Mutating a nanobody against an EthD domain-containing protein

The target, an EthD domain-containing protein: MAPPGLLWVNSKITSPQVSKDSFNKWYNQVHIPDIFASQGIESACRYKSTNPSADHPYLALYHIKDLDFLISAEFQAIPRTSTDYFPGPTHLCFDYAHFTSRIYEHIDTYEPDPVVSAAQRILISLL

The starting nanobody, numbered sequentially rather than by an antibody scheme: QVQLVESGGGLVQPGRSLRLSCAASGYNLDVFVTAWYRQAPGKQRELVASIFNEVLTKYADSVKGRFTISRDNGKNTVYLQMNSLKPEDTAVYYCNVGYPNYWGQGTQVTVSS

Folding the sequences together gives this model.
């Protein structure tokens, strides 16, 4: 078993045929759900760079249960086409955007006590 | 159009080395699993090695320690370094990218005295 980790994916749109809104709608409503259907990830978050000059302004972070998932047939089978969001003839996301990735192994997680936080919220609401 | 082109096969003596190349066009290899498969006469195609990014690799037990898969990010090319070749390594070697599941034409490797 490989350790859990993080897949870090940076992206940019490379074609005027795909708008920012359309790309992000595909990513959020189609691609991330397709990745979750593969059963290999625990969570996903999407971010946009605050730097307007960033070359790859979009970031996706995926928490991976077992890093060997990334070399698996299940990961390989995740769809990369969409007729609704990417023009023909290919409908392939890679013809309209460029992606780069990095892989990190999990070291540690910090998680505050939620019981203390619940008590603090009750106190604040009484003020 | 996505295309995969294998090269570097040939006839070599046992114990020698070969380096196979798979050049991809129309693909971003950084976010794909790329693999080498081989098919010997009368046998089913089998996985030899796979790579994701430049760091995650997987090998068939029969080639572990002798073969190395690697990637040249700047040239969009995946390599298979085959050392200490044996007659049982004789096969057609195919490059594969998993989605939408593209295959190259194959390159013949023959290991014989």
């Amino acid at each position: 078993m490989a350790p859990p980790g993080l897949l870090w994916v940076n992206s940019k749109i490379t074609s005027p045929q795909v708008s920012k809104d359309s790309f992000n709608k595909w990513y959020n409503q189609v691609h991330i759900p397709d990745i979750f259907a593969s059963q290999g990830i625990e969570s996903a978050c999407r971010y946009k760079s605050t730097n307007p000059s960033a070359d790859h302004p979009y970031l996706a972070l995926y928490h991976i249960k077992d890093l060997d998932f990334l070399i698996s047939a299940e990961f390989q089978a995740i769809p990369r086409t969409s007729t609704d969001y990417f023009p023909g003839p290919t409908h392939l996301c890679f013809d309209y955007a460029h992606f780069t990735s990095r892989i990190y192994e999990h070291i540690d997680t910090y998680e505050p006590d939620p019981v203390v936080s619940a008590a603090q919220r009750i106190l604040i609401s009484l003020l | 159009q996505v295309q995969l082109v294998e090269s570097g096969g040939g006839l070599v003596q046992p114990g020698r080395s070969l380096r196979l190349s798979c050049a991809a066009s129309g693909y971003n290899l950084d976010v794909f699993v790329t693999a080498w498969y081989r098919q010997a006469p009368g046998k089913q195609r089998e996985l030899v090695a796979s790579i994701f990014n430049e760091v995650l690799t997987k090998y068939a037990d029969s080639v572990k320690g002798r073969f190395t898969i690697s990637r040249d990010n700047g040239k969009n090319t995946v390599y298979l370094q085959m050392n200490s070749l044996k007659p049982e390594d004789t096969a057609v070697y195919y490059c594969n990218v998993g989605y939408p599941n593209y295959w190259g034409q194959g390159t013949q490797v023959t290991v014989s005295s």

Nothing here is measured at the bench; all structures and effects on binding are computed predictions.

1. Is predicted binding worse or better with the binder mutations Val31Thr in CDR1 and Tyr99Gly in CDR3? Result: neither; it is about the same. Thr31 keeps valine's packing on target Phe94 and Phe99, trading contact with Thr100 for a hydrogen bond to the Phe99 backbone. Gly99 gives up tyrosine's hold on the target from Ile78 to Thr81, while binder Phe32 and Pro100 gain packing. Gains and losses may cancel, and the starting design remains the running best.

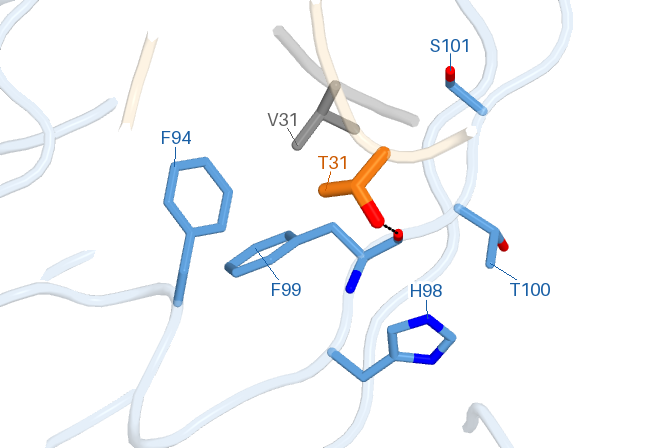
Val31Thr beside target Phe94, Phe99 and Thr100, with the old side chain gray, the new one orange and target residues blue. In every panel, a dashed line is a polar contact in that particular model; the text counts only contacts that most of the models share.

2. How does Leu56Ile in CDR2 look for binding? Result: promising, as predicted binding improves. Leucine rests on target Leu70 and Ile103; isoleucine keeps both and also reaches helix residues Leu67 and Ile71. Branching closer to the backbone probably suits this hydrophobic patch. Elsewhere, binder Tyr27 gains a hydrogen bond to target Asp95. This mutant becomes the running best.

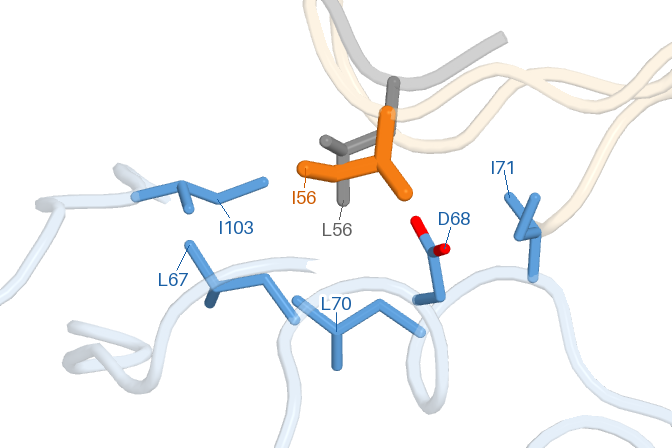
Leu56Ile among target Leu67, Leu70, Ile71 and Ile103.

3. Before Asp30Tyr in CDR1 and Tyr99Trp in CDR3 go on an order sheet, are they expected to hurt binding? Result: yes, predicted binding suffers greatly. Binder Asp30 lies against target Thr100 and hydrogen-bonds with Ser101, whereas Tyr30 only grazes that strand. Trp99 still lies along target Pro79 and Arg80, but binder Tyr27 loses target Leu92 and Asp95. The lost strand bonds are a plausible cause, though the mutations cannot be judged separately. Neither is kept.

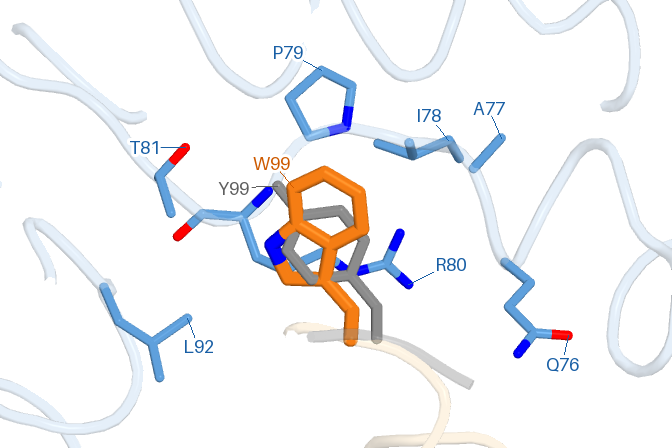
Tyr99Trp beside target Pro79, Arg80 and Thr81.

4. What is the binding verdict on Ser50Leu in CDR2? Result: unfavorable, with weaker predicted binding. Either side chain only brushes target Ile71, and binder Ile56 loses its contact with target Leu70. The added bulk may disturb nearby packing while supplying little of its own. Ser50 stays.

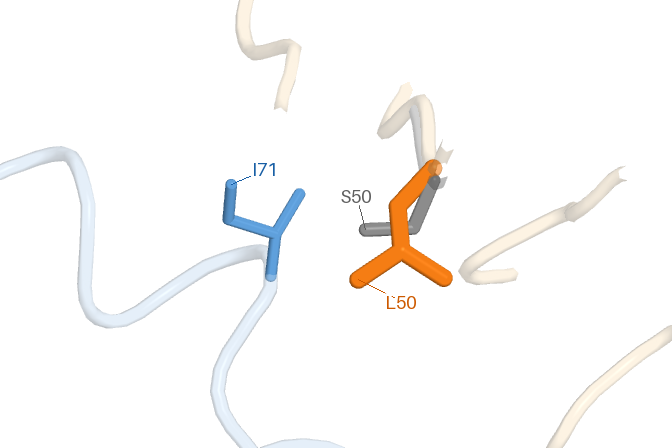
Ser50Leu near target Ile71.

5. What is the verdict on Tyr27Phe in CDR1 together with Phe52Trp in CDR2? Result: very unfavorable, with far weaker predicted binding. In the running best, Tyr27 hydrogen-bonds to target Asp95, and Phe52 nestles among target Leu7, Leu70, Phe75 and Ile103. The mutant cannot be placed reliably on the target, so its contacts are unknown. Tryptophan may be too large, but the missing tyrosine hydroxyl could also matter. Both mutations are dropped.

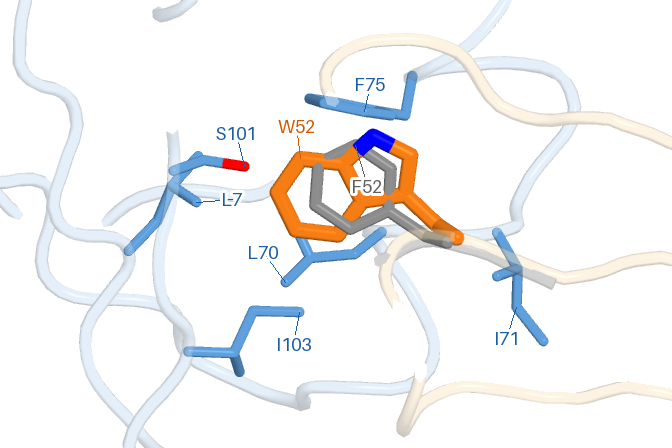
Phe52Trp with target Leu7, Leu70, Phe75 and Ile103.

6. What does Pro100Phe in CDR3 do to binding? Result: nothing notable; predicted binding holds steady. Phenylalanine leans on target loop residue Leu92 just as proline does, suggesting that either nonpolar ring can serve. Nearby, binder Tyr99 trades packing on target Pro79 for a hydrogen bond to the Arg80 backbone. The running best keeps Pro100.

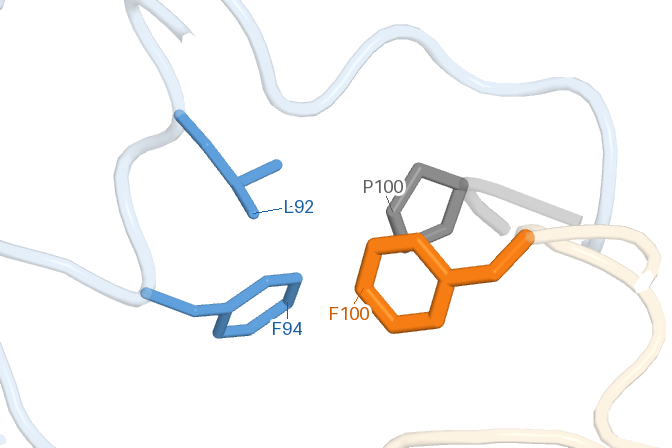
Pro100Phe beside target Leu92 and Phe94.

7. Is binding worse or better with Ile56Arg in CDR2? Result: far worse, by prediction. Arginine forms a salt bridge with target Asp68 and still touches Leu67 and Ile103, but it loses isoleucine's packing on Leu70 and Ile71. Binder Tyr27 also loses target Phe94 and Asp95. The charge pair apparently cannot replace a close hydrophobic fit, and Ile56 stays.

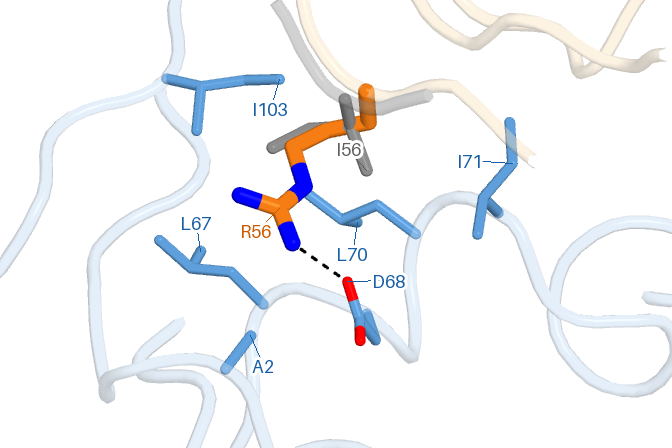
Ile56Arg among target Leu67, Asp68, Leu70, Ile71 and Ile103.

8. How do Phe52Gly and Ile56Val, both in CDR2, look for binding? Result: very poor; predicted binding deteriorates sharply. No dependable model of the complex emerges. The original side chains both cover target Leu70 and Ile103, so removing one and shortening the other probably leaves that hydrophobic surface poorly covered. The share of each mutation is unknown, and neither is carried forward.

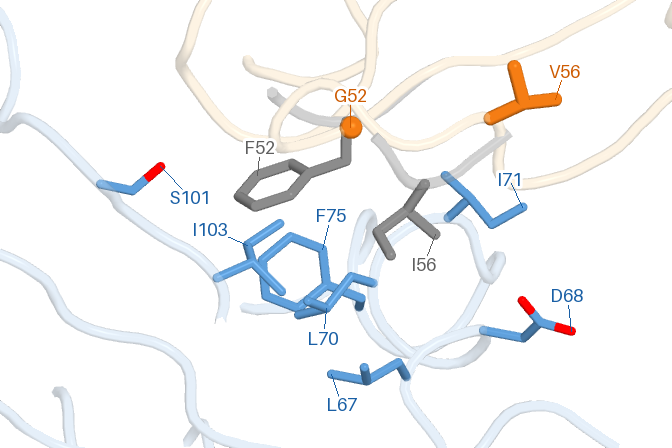
Ile56Val and Phe52Gly, laid onto the earlier design's pose, with target Leu67, Leu70, Ile71, Phe75 and Ile103.

9. Would Tyr99Asn in CDR3 hurt binding to the target? Result: no, it is predicted to help. Tyrosine lies against target Pro79 and Arg80, whereas asparagine contacts Gln76 and hydrogen-bonds to the backbone of Gln76 and Ile78. A short amide seems well suited to the backbone groups available where this helix gives way to a loop. Binder Pro100 also gains contact with target Phe94. Asn99 joins Ile56 in the running best.

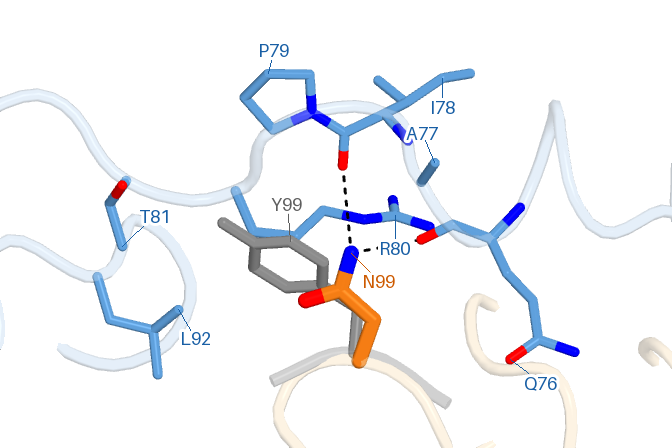
Tyr99Asn beside target Gln76, Ile78, Pro79 and Arg80.

10. What is the binding verdict on Ile51Gln in CDR2? Result: unfavorable; binding is predicted to weaken. Both residues make only glancing contact with target Ile71, so the contacts do not explain the loss. Isoleucine may instead help support the binder's own loop. It stays in the running best.

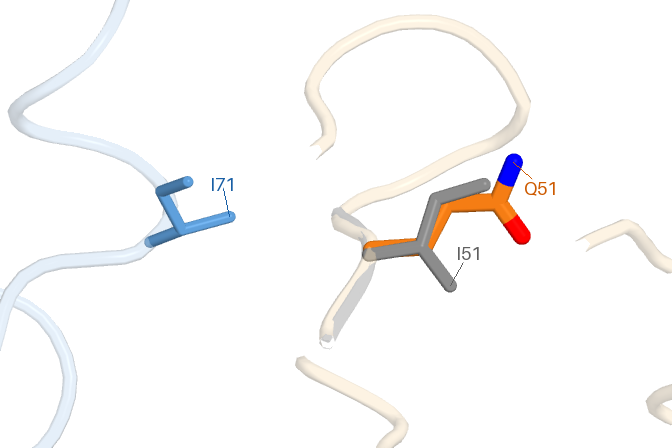
Ile51Gln near target Ile71.

11. What is the verdict on Asn28Thr in CDR1? Result: neutral, with predicted binding essentially unchanged. Asparagine rests on target His98 and hydrogen-bonds to the Phe99 backbone, while threonine bonds to His98 instead. One polar link to this strand appears to stand in for another. Asn28 is retained.

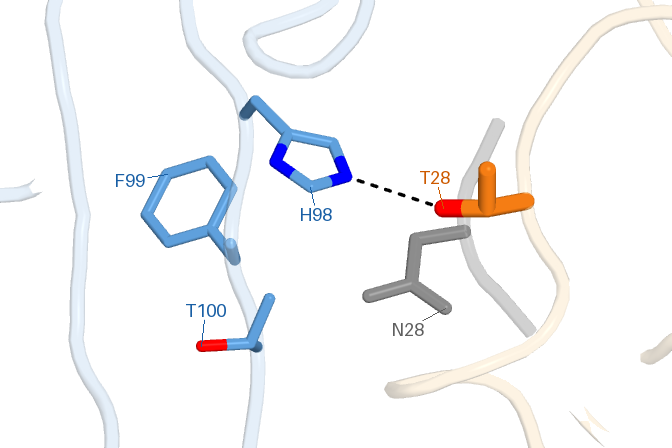
Asn28Thr beside target His98, Phe99 and Thr100.

12. What does Val31Asn in CDR1 do to binding? Result: it greatly weakens predicted binding. Asparagine still touches target Phe94 and Phe99 and adds hydrogen bonds to Ser101 and the Phe99 backbone, but loses Thr100. Binder Asn28, Asp30 and Ile56 each lose some packing too. Since threonine is tolerated here alongside Tyr99Gly, the likely problem is losing valine's compact, branched shape rather than polarity alone. Val31 stays.

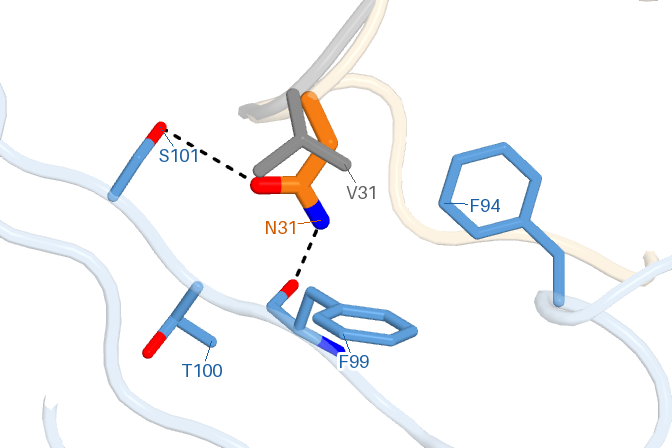
Val31Asn among target Phe94, Phe99, Thr100 and Ser101.

13. Is binding worse or better with Phe52Val in CDR2? Result: it is predicted to be much worse. Valine touches target Leu70 and Ile71 but no longer reaches Leu7, Phe75 or Ile103. This single mutation suggests that being hydrophobic is not enough here: the phenyl ring seems to have the size and shape to span the target's helical and strand surfaces. Phe52 is kept.

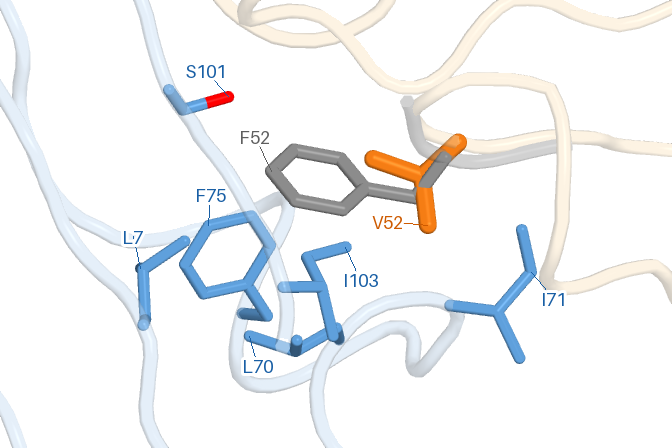
Phe52Val with target Leu7, Leu70, Ile71, Phe75 and Ile103.

14. How does Pro100Thr in CDR3 look for binding? Result: very poor, with a large fall in predicted binding. Proline sits against target Leu92 and Phe94, while threonine makes no lasting contact. Binder Tyr27 also loses its hold on target Leu92, Phe94 and Asp95. Given that phenylalanine is tolerated at this position, a nonpolar ring probably matters more than proline's rigidity. Pro100 remains.

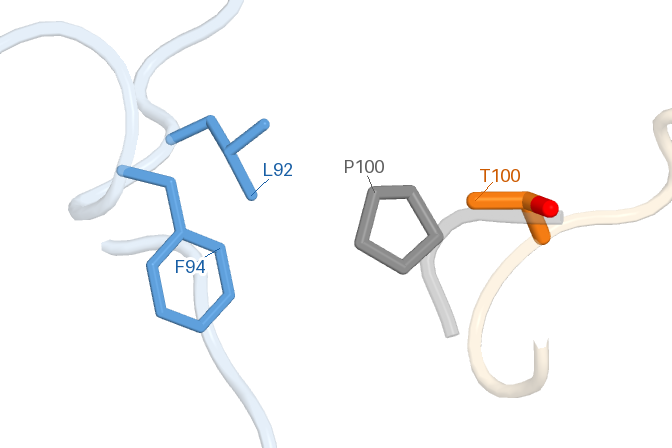
Pro100Thr near target Leu92 and Phe94.

15. Before Phe32Asn in CDR1 goes on an order sheet, does it look harmful to binding? Result: no, the prediction is essentially neutral. The ring's contact with target Phe94 gives way to hydrogen bonds with Arg80 and the Gln76 backbone. Binder Asn96 gains a bond to target Gln76, while binder Tyr27 loses its bond to target Asp95. The exchange appears roughly even, and the running best keeps Phe32.

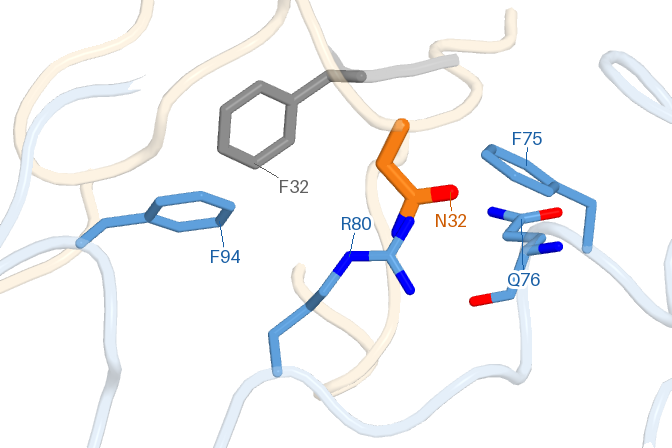
Phe32Asn among target Phe75, Gln76, Arg80 and Phe94.

16. What is the binding verdict on Thr57Ser in CDR2? Result: indifferent, with no real change predicted. Threonine only skims target Ile71, and serine has no consistent contact. The missing methyl group probably contributes little at this edge of the interface. The mutation is not carried forward.

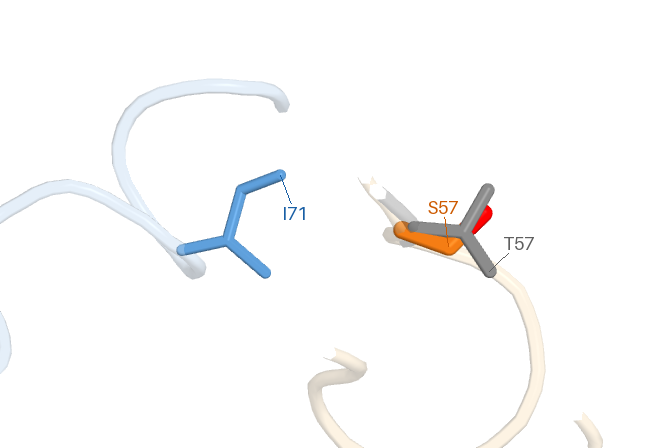
Thr57Ser near target Ile71.

17. What is the verdict on Tyr27Asp with Val33Ile, both in CDR1? Result: favorable, as predicted binding improves. Asp27 gives up tyrosine's contacts with target Leu92, Phe94 and Asp95, and instead rests on His98, hydrogen-bonding to it through the binder backbone. Ile33 keeps valine's contacts with target Ile71, Phe75 and Gln76 and, being slightly longer, also reaches Leu70. Either mutation or both could account for the gain. Both enter the running best.

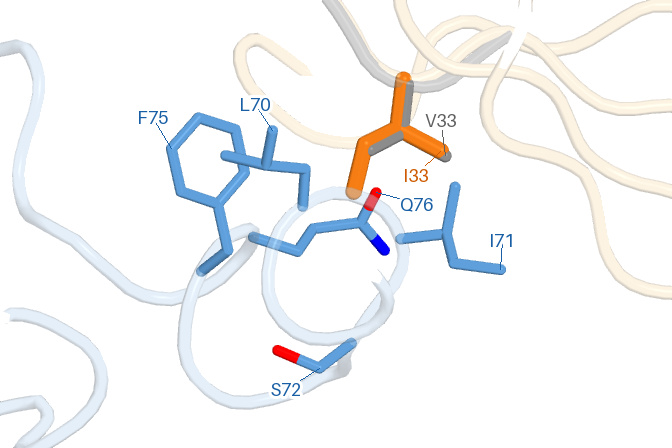
Val33Ile among target Leu70, Ile71, Phe75 and Gln76.

18. What does Ile33Leu in CDR1 do to binding? Result: it weakens predicted binding severely. Leucine retains target Ile71 and Gln76 but loses Leu70 and Phe75, and binder Ile56 also comes away from target Leu70. Leucine and isoleucine are the same size, so the fit probably depends on branching next to the backbone, which valine shares with isoleucine. Ile33 stays.

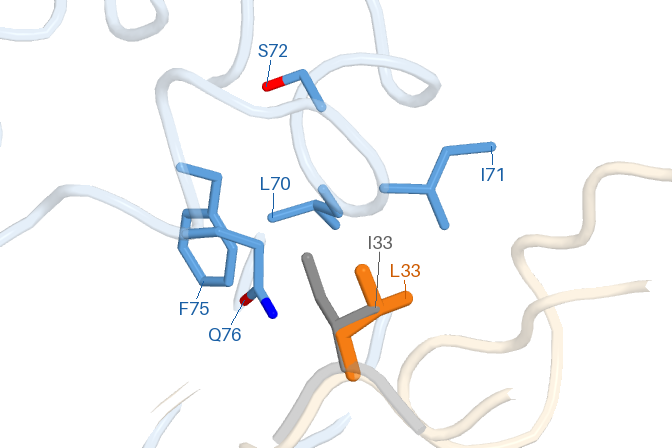
Ile33Leu with target Leu70, Ile71, Phe75 and Gln76.

The best design overall carries Tyr27Asp, Val33Ile, Leu56Ile and Tyr99Asn. It is predicted to bind far better than the starting nanobody, and its interface is modelled with confidence.

Its sequence: QVQLVESGGGLVQPGRSLRLSCAASGDNLDVFITAWYRQAPGKQRELVASIFNEVITKYADSVKGRFTISRDNGKNTVYLQMNSLKPEDTAVYYCNVGNPNYWGQGTQVTVSS

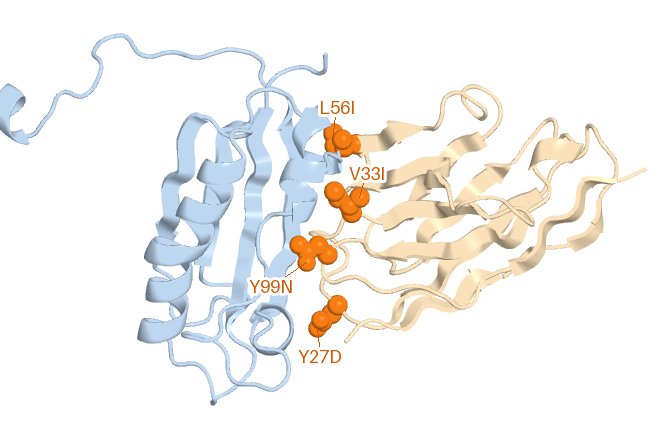
The whole final complex, with the target pale blue, the binder pale orange and side chains that differ from the start as orange spheres.

The predictions favor a closely fitted hydrophobic group of binder residues, Ile33, Phe52 and Ile56, against target Leu7, Leu67, Leu70, Ile71, Phe75 and Ile103. Shape appears decisive: isoleucine does better than leucine at both 33 and 56, and every mutant that replaces Phe52 fares much worse, although only valine is tested alone.

Around this patch, the predictions favor small polar residues that meet the target's backbone. Binder Asn28, Asp30 and Asn53 bond along the target strand from Ala97 to Ser101, with binder Asp27 alongside at target His98, and binder Asn99 bonds to target Gln76 and Ile78. A compact, branched side chain at binder position 31 and a nonpolar ring at 100 suit the target surface around Leu92, Phe94 and Phe99. Binder positions 28, 32 and 57 each tolerate the one substitution tried.

The changes to avoid in the binder, on these predictions, are leucine at 33 or 50, a smaller residue at 52, arginine at 56, glutamine at 51, asparagine at 31, threonine at 100, and the pairs Asp30Tyr with Tyr99Trp and Tyr27Phe with Phe52Trp. At positions 31 and 56 especially, the predictions favor keeping close packing over trading it for a new hydrogen bond or salt bridge.